Design review: a minibinder against a cupin barrel protein

The site on this target, Cupin 2 conserved barrel domain-containing protein, is made mostly of β-strands bearing aliphatic and aromatic side chains. A binder has to cover that greasy surface without stranding polar groups, its own or the target's, away from water. The starting design is a 72-residue minibinder with three helices.

Target sequence: MRAAGSGAASEEAAKSMNVIDPARPATHALDAMIEAPDHHAVLLENGKVRVLDTRVEPGQRTPVHAHEWPAALYVLSWSDFVRYDMHGNVLVDSRTFPARPAVGSALWGGPIGPHHVENVGSEVLHILAVEIKE

Starting binder sequence: MPTRDDVRRLFRALGAAAIQELTGSDEPPSDEQIEAILRELGLGDLDALTDEEMDRIAAALAVVPPDGRFRQ

Modelled complex:
């Protein structure tokens, strides 16, 4: 079976899931609801999922936090953002995406280790995340 | 004002994305696959949600574009 981030390939053995591990300890200490409570609200939680309403206003930069679980993401409002690791290195810059996700579309996000997000656009970055706990 | 159908549509879109990722397929999943994953995740029956959960989800979906139009 191929590793997460399917294009990265399991050929990199010890990295069978490239978003895993050093980032994972953070879910107890750096969970989004603990570290970034002003940007996440729980809409629903059961034994299988946690549904988060995620908001980052233009110019805002979240505290460092992590997401232990992969999530299906539903776009309510899109704005360009930059995601940084905890050392300030750029992990994702949405301005390089080939297309802007449409409102009402669904995307997938793997688990994310310690990071923070900066809204570098002019609209609210507003996404519902259904975190899948297993 | 978001409706129960809007929430169902939200959950179905999320379920479809999850299926496509888990199977590695770029083909749209069937209705049966979507219903099955939503049931597995506890999202298949909207009547099982509390009024408070439903209200919070509906409030989150209540997005009005600046021009007054709502689209999916």
């Amino acid at each position: 079976m191929r590793a997460a981030g399917s294009g990265a390939a399991s050929e990199e053995a010890a990295k069978s899931m490239n978003v895993i591990d050093p980032a994972r300890p953070a879910t107890h200490a750096l969970d989004a609801m603990i570290e970034a409570p002003d940007h996440h609200a729980v809409l629903l939680e059961n034994g299988k999922v946690r549904v988060l309403d995620t908001r980052v206003e233009p110019g805002q930069r979240t505290p460092v936090h992590a997401h232990e679980w992969p999530a299906a993401l539903y776009v309510l409002s899109w704005s360009d953002f930059v995601r940084y690791d905890m050392h300030g290195n750029v992990l994702v810059d949405s301005r390089t995406f080939p297309a802007r996700p449409a409102v009402g579309s669904a995307l997938w996000g793997g688990p994310i280790g310690p990071h923070h997000v900066e809204n570098v656009g002019s609209e609210v970055l507003h996404i519902l995340a259904v975190e899948i706990k297993e | 004002m978001p409706t129960r159908d809007d929430v169902r549509r939200l959950f179905r879109a999320l379920g479809a994305a999850a299926i496509q990722e888990l199977t590695g397929s770029d083909e749209p999943p069937s209705d049966e696959q979507i219903e099955a994953i939503l049931r597995e995740l506890g999202l298949g029956d909207l009547d099982a949600l509390t009024d408070e959960e439903m209200d919070r989800i509906a409030a989150a979906l209540a997005v009005v574009p600046p021009d007054g139009r709502f689209r999916q």

None of these binders has been made or assayed, and every structure and effect on binding is a computed prediction. Each variant is built on, and compared with, the working design, meaning the best one up to that point. All changes are in the binder.

Variant 1. L49F replaces a loop leucine that rests on target L44. On this prediction, the change would make binding stronger, and it enters the working design. The phenylalanine meets the same target leucine, and its broader ring probably covers that side chain more fully.

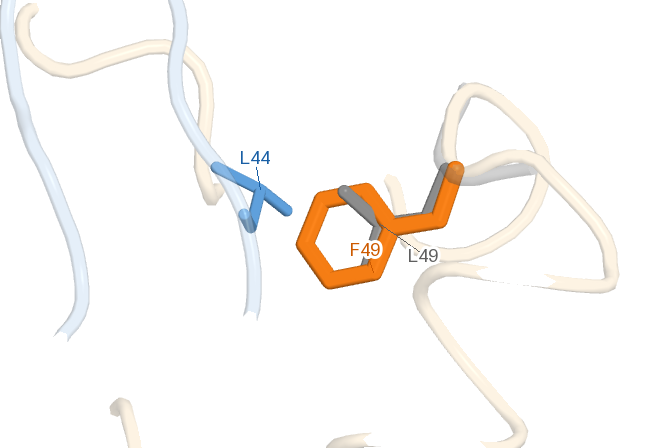
L49F beside target L44, with the old side chain in gray, the new one in orange and the target in blue. The close-ups each come from a single predicted structure, whose polar contacts are dashed; a bond that most other predictions lack is treated as absent in the text.

Variant 2. L14E puts an acid in place of a helix 1 leucine nestled against target A72, L73, Y74 and V130. Introduced into this binder, it is a large setback for predicted binding and is dropped. No reliable bound arrangement emerges, probably because a carboxylate would have to shed water with no countercharge in this nonpolar patch.

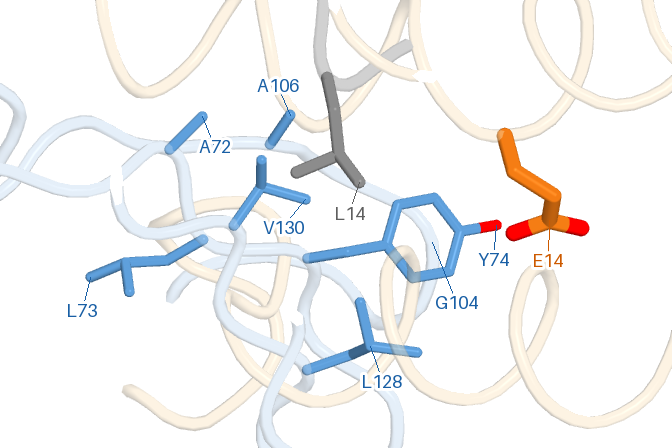
L14E laid onto the earlier design's pose, among target residues including A72, L73, Y74 and V130.

Variant 3. L41Q+F49Y alters a helix 2 leucine, which touches target V49 and bonds through its backbone to target N46, along with the ring on target L44. With this pair, the binder is expected to bind less avidly, so neither is kept. Binder Q41 retains both contacts, while Y49 adds target I20 and a hydrogen bond to target N46. The binder shifts, gaining some contacts and losing others, including a salt bridge to target K48. Added polarity over nonpolar residues may be the cost, but neither change can be singled out.

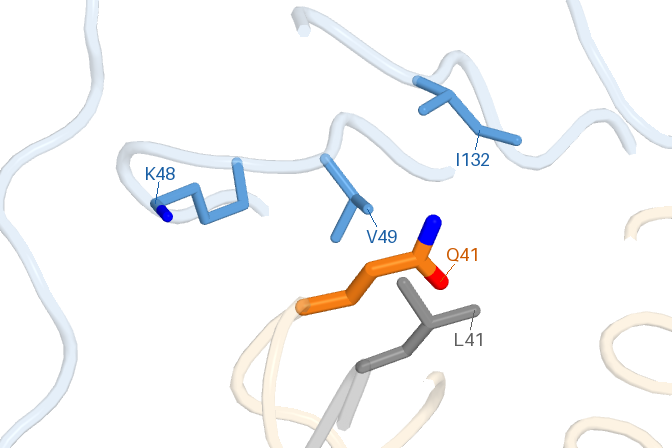
L41Q with target K48, V49 and I132.

Variant 4. V64M lengthens a loop residue that has no consistent contact with the target. The prediction leaves binding about the same, and valine stays. The methionine reaches target L76, but restraining so flexible a side chain may offset the gain.

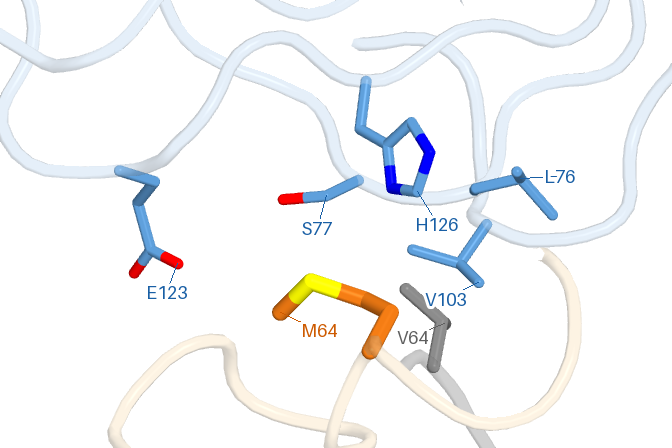
V64M with nearby target residues, including L76, V103 and H126.

Variant 5. F11W+R56L changes a helix 1 phenylalanine that grazes target V51 and V130, and a helix 3 arginine that lies on target L43 and hydrogen-bonds to the backbone of target V42 and L43. Together they are a setback for modelled binding and are set aside. The tryptophan settles on target V51 and the leucine on target L43, but the arginine's bonds disappear, and the binder's own L43 leaves target L44 and V49. Those losses plausibly outweigh the added packing.

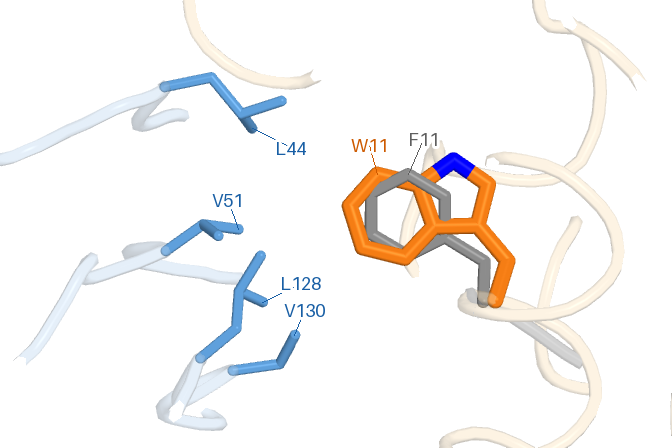
F11W with target L44, V51, L128 and V130, the old binder laid onto the new pose.

Variant 6. E40D shortens a helix 2 acid that forms a salt bridge with target K48. With it, the binder is predicted to bind much as before, and glutamate is retained. Aspartate only just reaches the lysine, suggesting that this bridge contributes little.

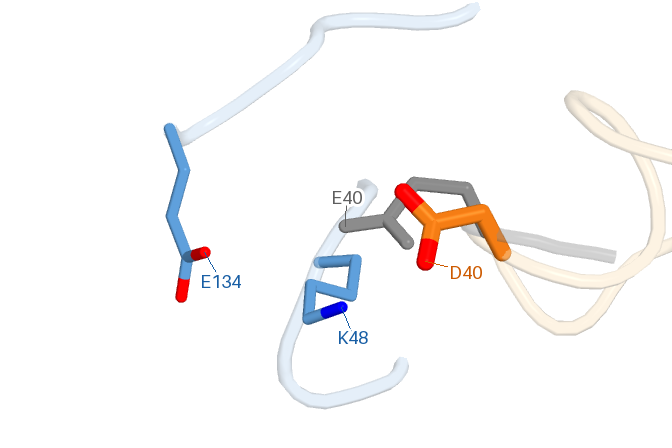
E40D with target K48 and E134.

Variant 7. E53Q+A60V changes two helix 3 residues, the glutamate lying against target L44 and the alanine against target D53. As computed, the pair would weaken binding, and it is not adopted. The glutamine only brushes target L43 and L44, the valine meets target L43 and D53, and binder R56 loses its bond to the backbone of target L43. A branched valine may fit poorly in a helix beside the target's acid, though this variant does not separate the two changes.

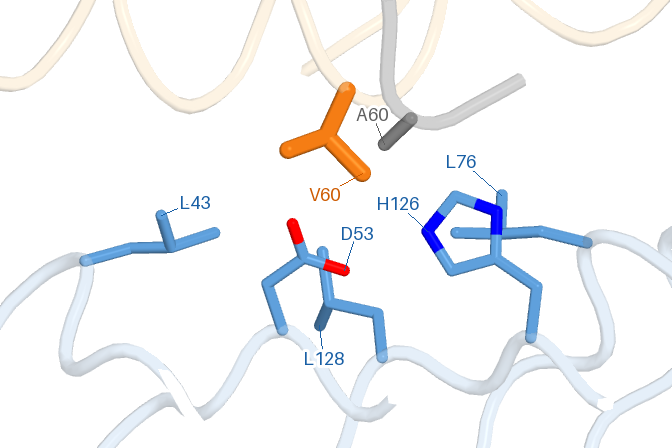
A60V among target residues including L43 and D53.

Variant 8. E21V replaces a helix 1 glutamate that lies against target W108. In this binder it is a large setback for predicted binding, so glutamate stays. Valine still touches the tryptophan, while binder L43 loses target L44. These contacts hardly explain so large an effect, although valine's lower helix propensity may contribute.

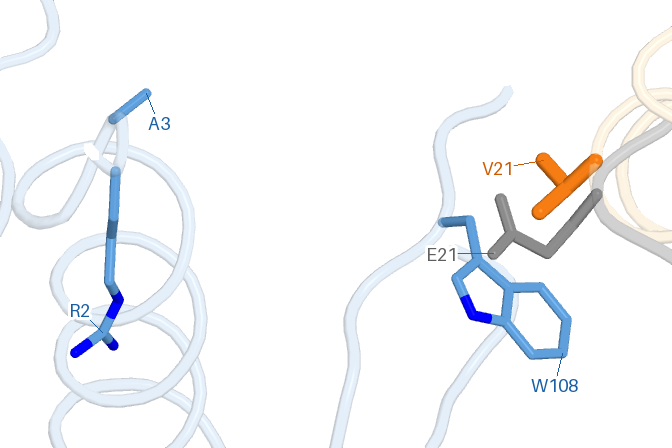
E21V with target R2, A3 and W108.

Variant 9. A18K+E53D puts lysine at a helix 1 alanine facing target W108 and shortens the glutamate on target L44. With both, the binder is expected to bind far less avidly, and the pair is discarded. Its placement is too uncertain to assign contacts. Lysine might crowd the tryptophan, or aspartate might destabilize helix 3.

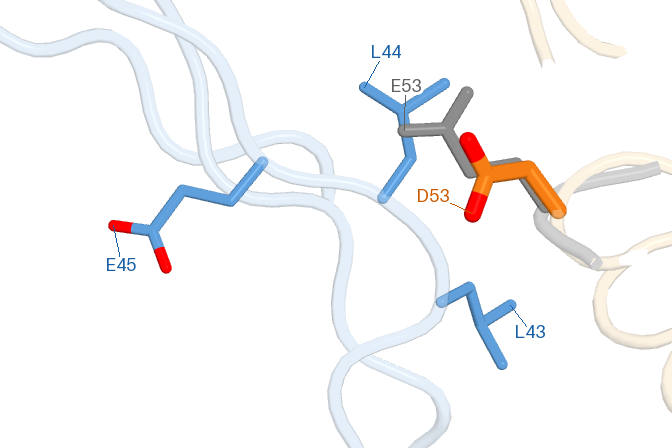
E53D laid onto the earlier design's pose, with target L43, L44 and E45.

Variant 10. E53I makes the same glutamate on target L44 hydrophobic. On this prediction, binding would be weaker, and the working design stands. Isoleucine keeps that contact but the binder shifts, perhaps to accommodate branching close to the backbone.

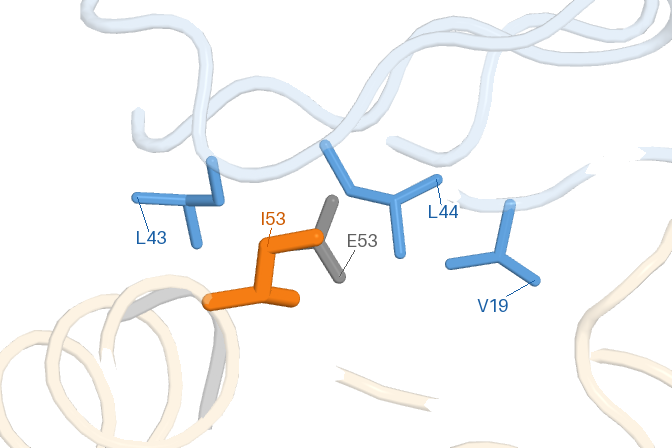
E53I with target V19, L43 and L44, the old binder laid onto the new pose.

Variant 11. A13Y+A17V enlarges two helix 1 alanines that touch target Y74 and A106, respectively. The pair is an improvement for modelled binding, and both are carried forward. The tyrosine spreads over target Y74, S105 and A106 and hydrogen-bonds to the backbone of the last, while the valine skims target A106, L107 and W108. The binder repositions, bringing its L22, I57 and L61 onto target W108, L44 and Y74, respectively, as its L14 leaves target L73 and V130. Broader coverage and the new bond probably help, but the credit belongs to the pair.

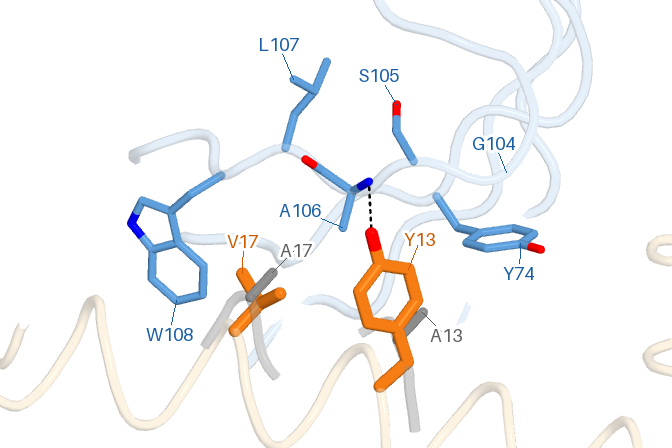
A13Y+A17V with target Y74 and G104 through W108.

Variant 12. L14K places a positive charge at the leucine that now rests on target A72 and Y74. With it, the binder is predicted to bind far less avidly, and leucine is kept. No dependable pose is found. Since both charges fare badly here, the patch appears to need a nonpolar partner.

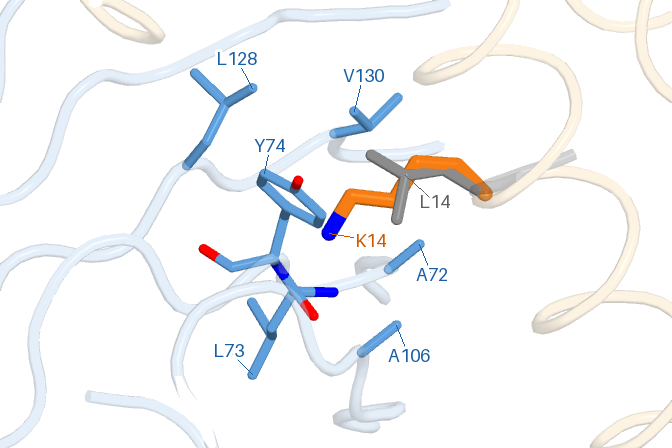
L14K among target residues including A72, L73, Y74 and V130.

Variant 13. E53Q, this time alone, neutralizes the glutamate beside target L44. As computed, it would strengthen binding, and it joins the working design. Glutamine only grazes target L43 and L44, and binder R56 again loses its bond to the backbone of target L43, so the contacts do not explain the gain. The result casts suspicion on A60V in variant 7, although helix 1 has also changed since then.

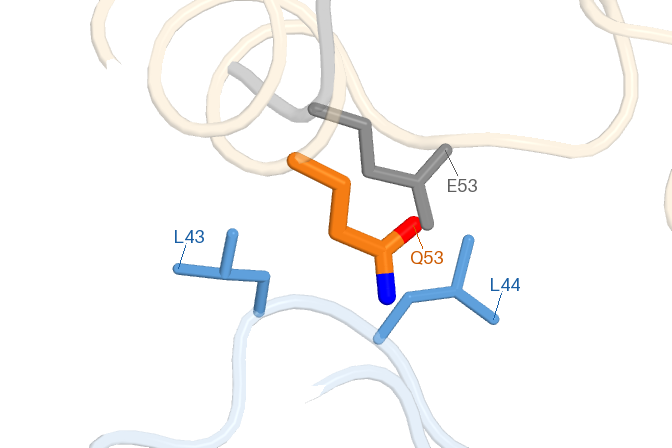
E53Q with target L43 and L44.

Variant 14. Y13A+V64Q removes the tyrosine on target Y74, S105 and A106, and a loop valine that now touches target L76 and V103. This is a setback for predicted binding, and neither change is kept. Alanine retains only target Y74, without the backbone bond, and glutamine finds no stable partner. Other contacts rearrange, with binder I57 and L61 losing target L44 and Y74. Reduced coverage at either changed site could be responsible.

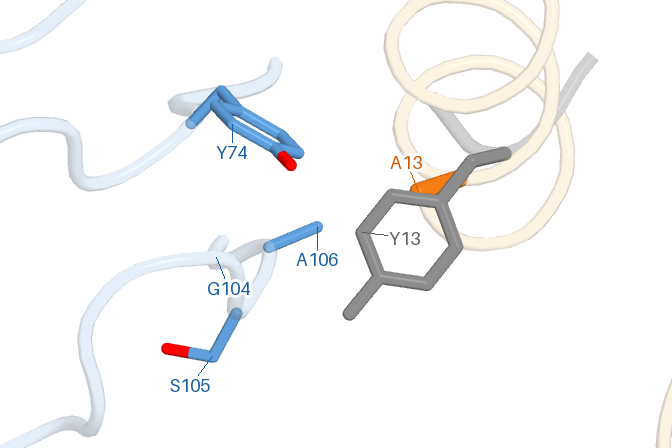
Y13A with target Y74, G104, S105 and A106.

Variant 15. F70I replaces a phenylalanine near the binder's C-terminus, whose ring meets target Y74 and whose backbone pairs with that of target G104. With isoleucine, the binder is expected to bind far less avidly, so the ring stays. The new residue makes no lasting contact, and binder R71 loses its bonds to the backbone of target V103 and G104, though binder V64 gains target Y74. The ring probably anchors the tail so that these bonds can form.

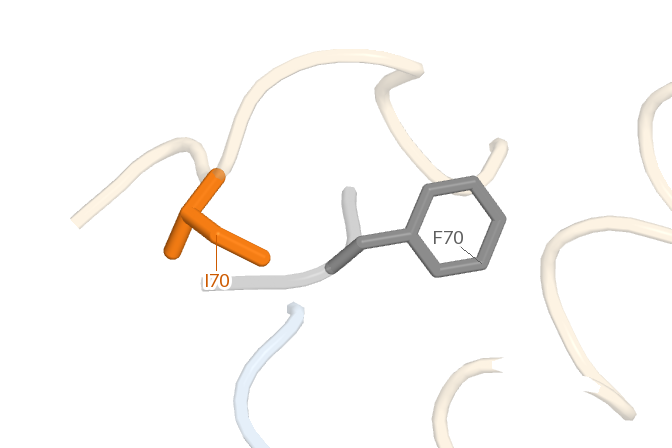
F70I, with the old binder laid onto the new pose.

Variant 16. L43V+I57S shrinks a loop leucine on target V49 and a helix 3 isoleucine on target L43 and L44. The pair is a large setback for modelled binding and is dropped. Both new side chains make only glancing contact. Binder F11 gains target L44, V51 and V130, but the tail loses contacts with target Y74, V103 and G104. Thinner packing on one side seems to unsettle the other.

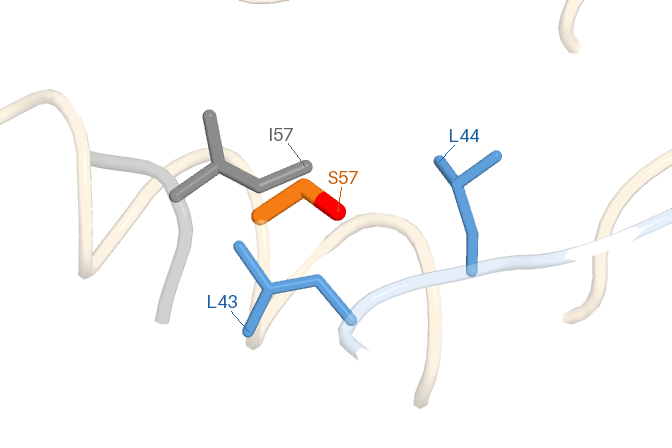
I57S with target L43 and L44.

Variant 17. G42N+Q53M changes a loop glycine that brushes target N46 and the glutamine that brushes target L43 and L44. With these, the binder is predicted to bind about as before, and the working design is unchanged. Asparagine hydrogen-bonds to target D21 and, through its backbone, to target N46, while methionine grazes target L43. The new bonds may do little more than replace bonds to water.

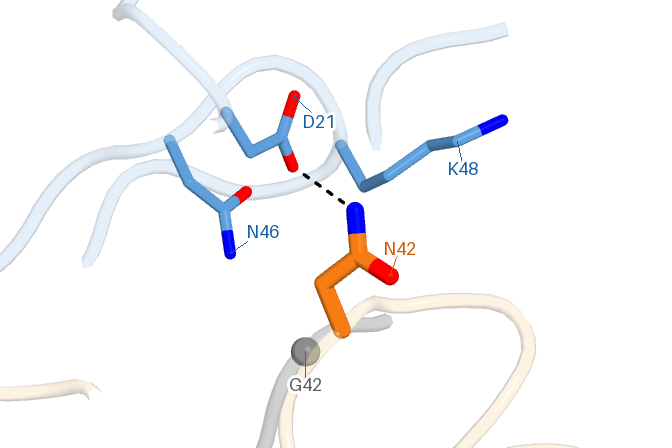
G42N with target D21, N46 and K48.

The best design overall is variant 13, which carries A13Y+A17V+L49F+E53Q. Its predicted binding is far better than that of the starting design, and its interface is modelled with confidence.

Final binder sequence: MPTRDDVRRLFRYLGAVAIQELTGSDEPPSDEQIEAILRELGLGDLDAFTDEQMDRIAAALAVVPPDGRFRQ

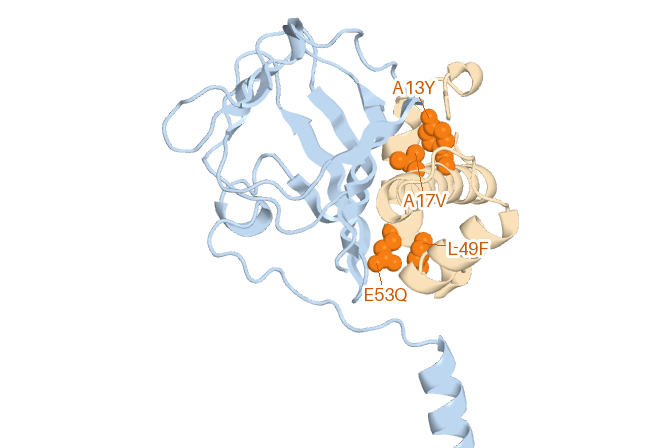
The whole final complex, with the target in pale blue, the binder in pale orange and side chains that differ from the start as orange spheres.

The predictions favor broad nonpolar coverage of the strands, supported by hydrogen bonds to the target's backbone. Target Y74 is surrounded by binder L10, Y13, L14, L61 and F70. Here the preference is for a hydrophobe at 14, an aromatic ring at 70, and tyrosine at 13 together with valine at 17. Along target W108, binder position 21 does much better as glutamate than as valine. Around target L43, L44 and V49, the favored binder has phenylalanine at 49, large aliphatic residues at 41, 43 and 57, arginine at 56 and glutamine at 53, although the evidence for 41, 43, 56 and 57 comes only from paired changes.

The predictions argue most clearly against a charge at binder position 14, loss of the ring at 70, valine at 21, shrinking 43 and 57 together, and combining lysine at 18 with aspartate at 53. Extra contacts from loop positions 42 and 64 bring no clear predicted gain in the variants tried, so preserving the central packing and the tail's backbone pairing comes first.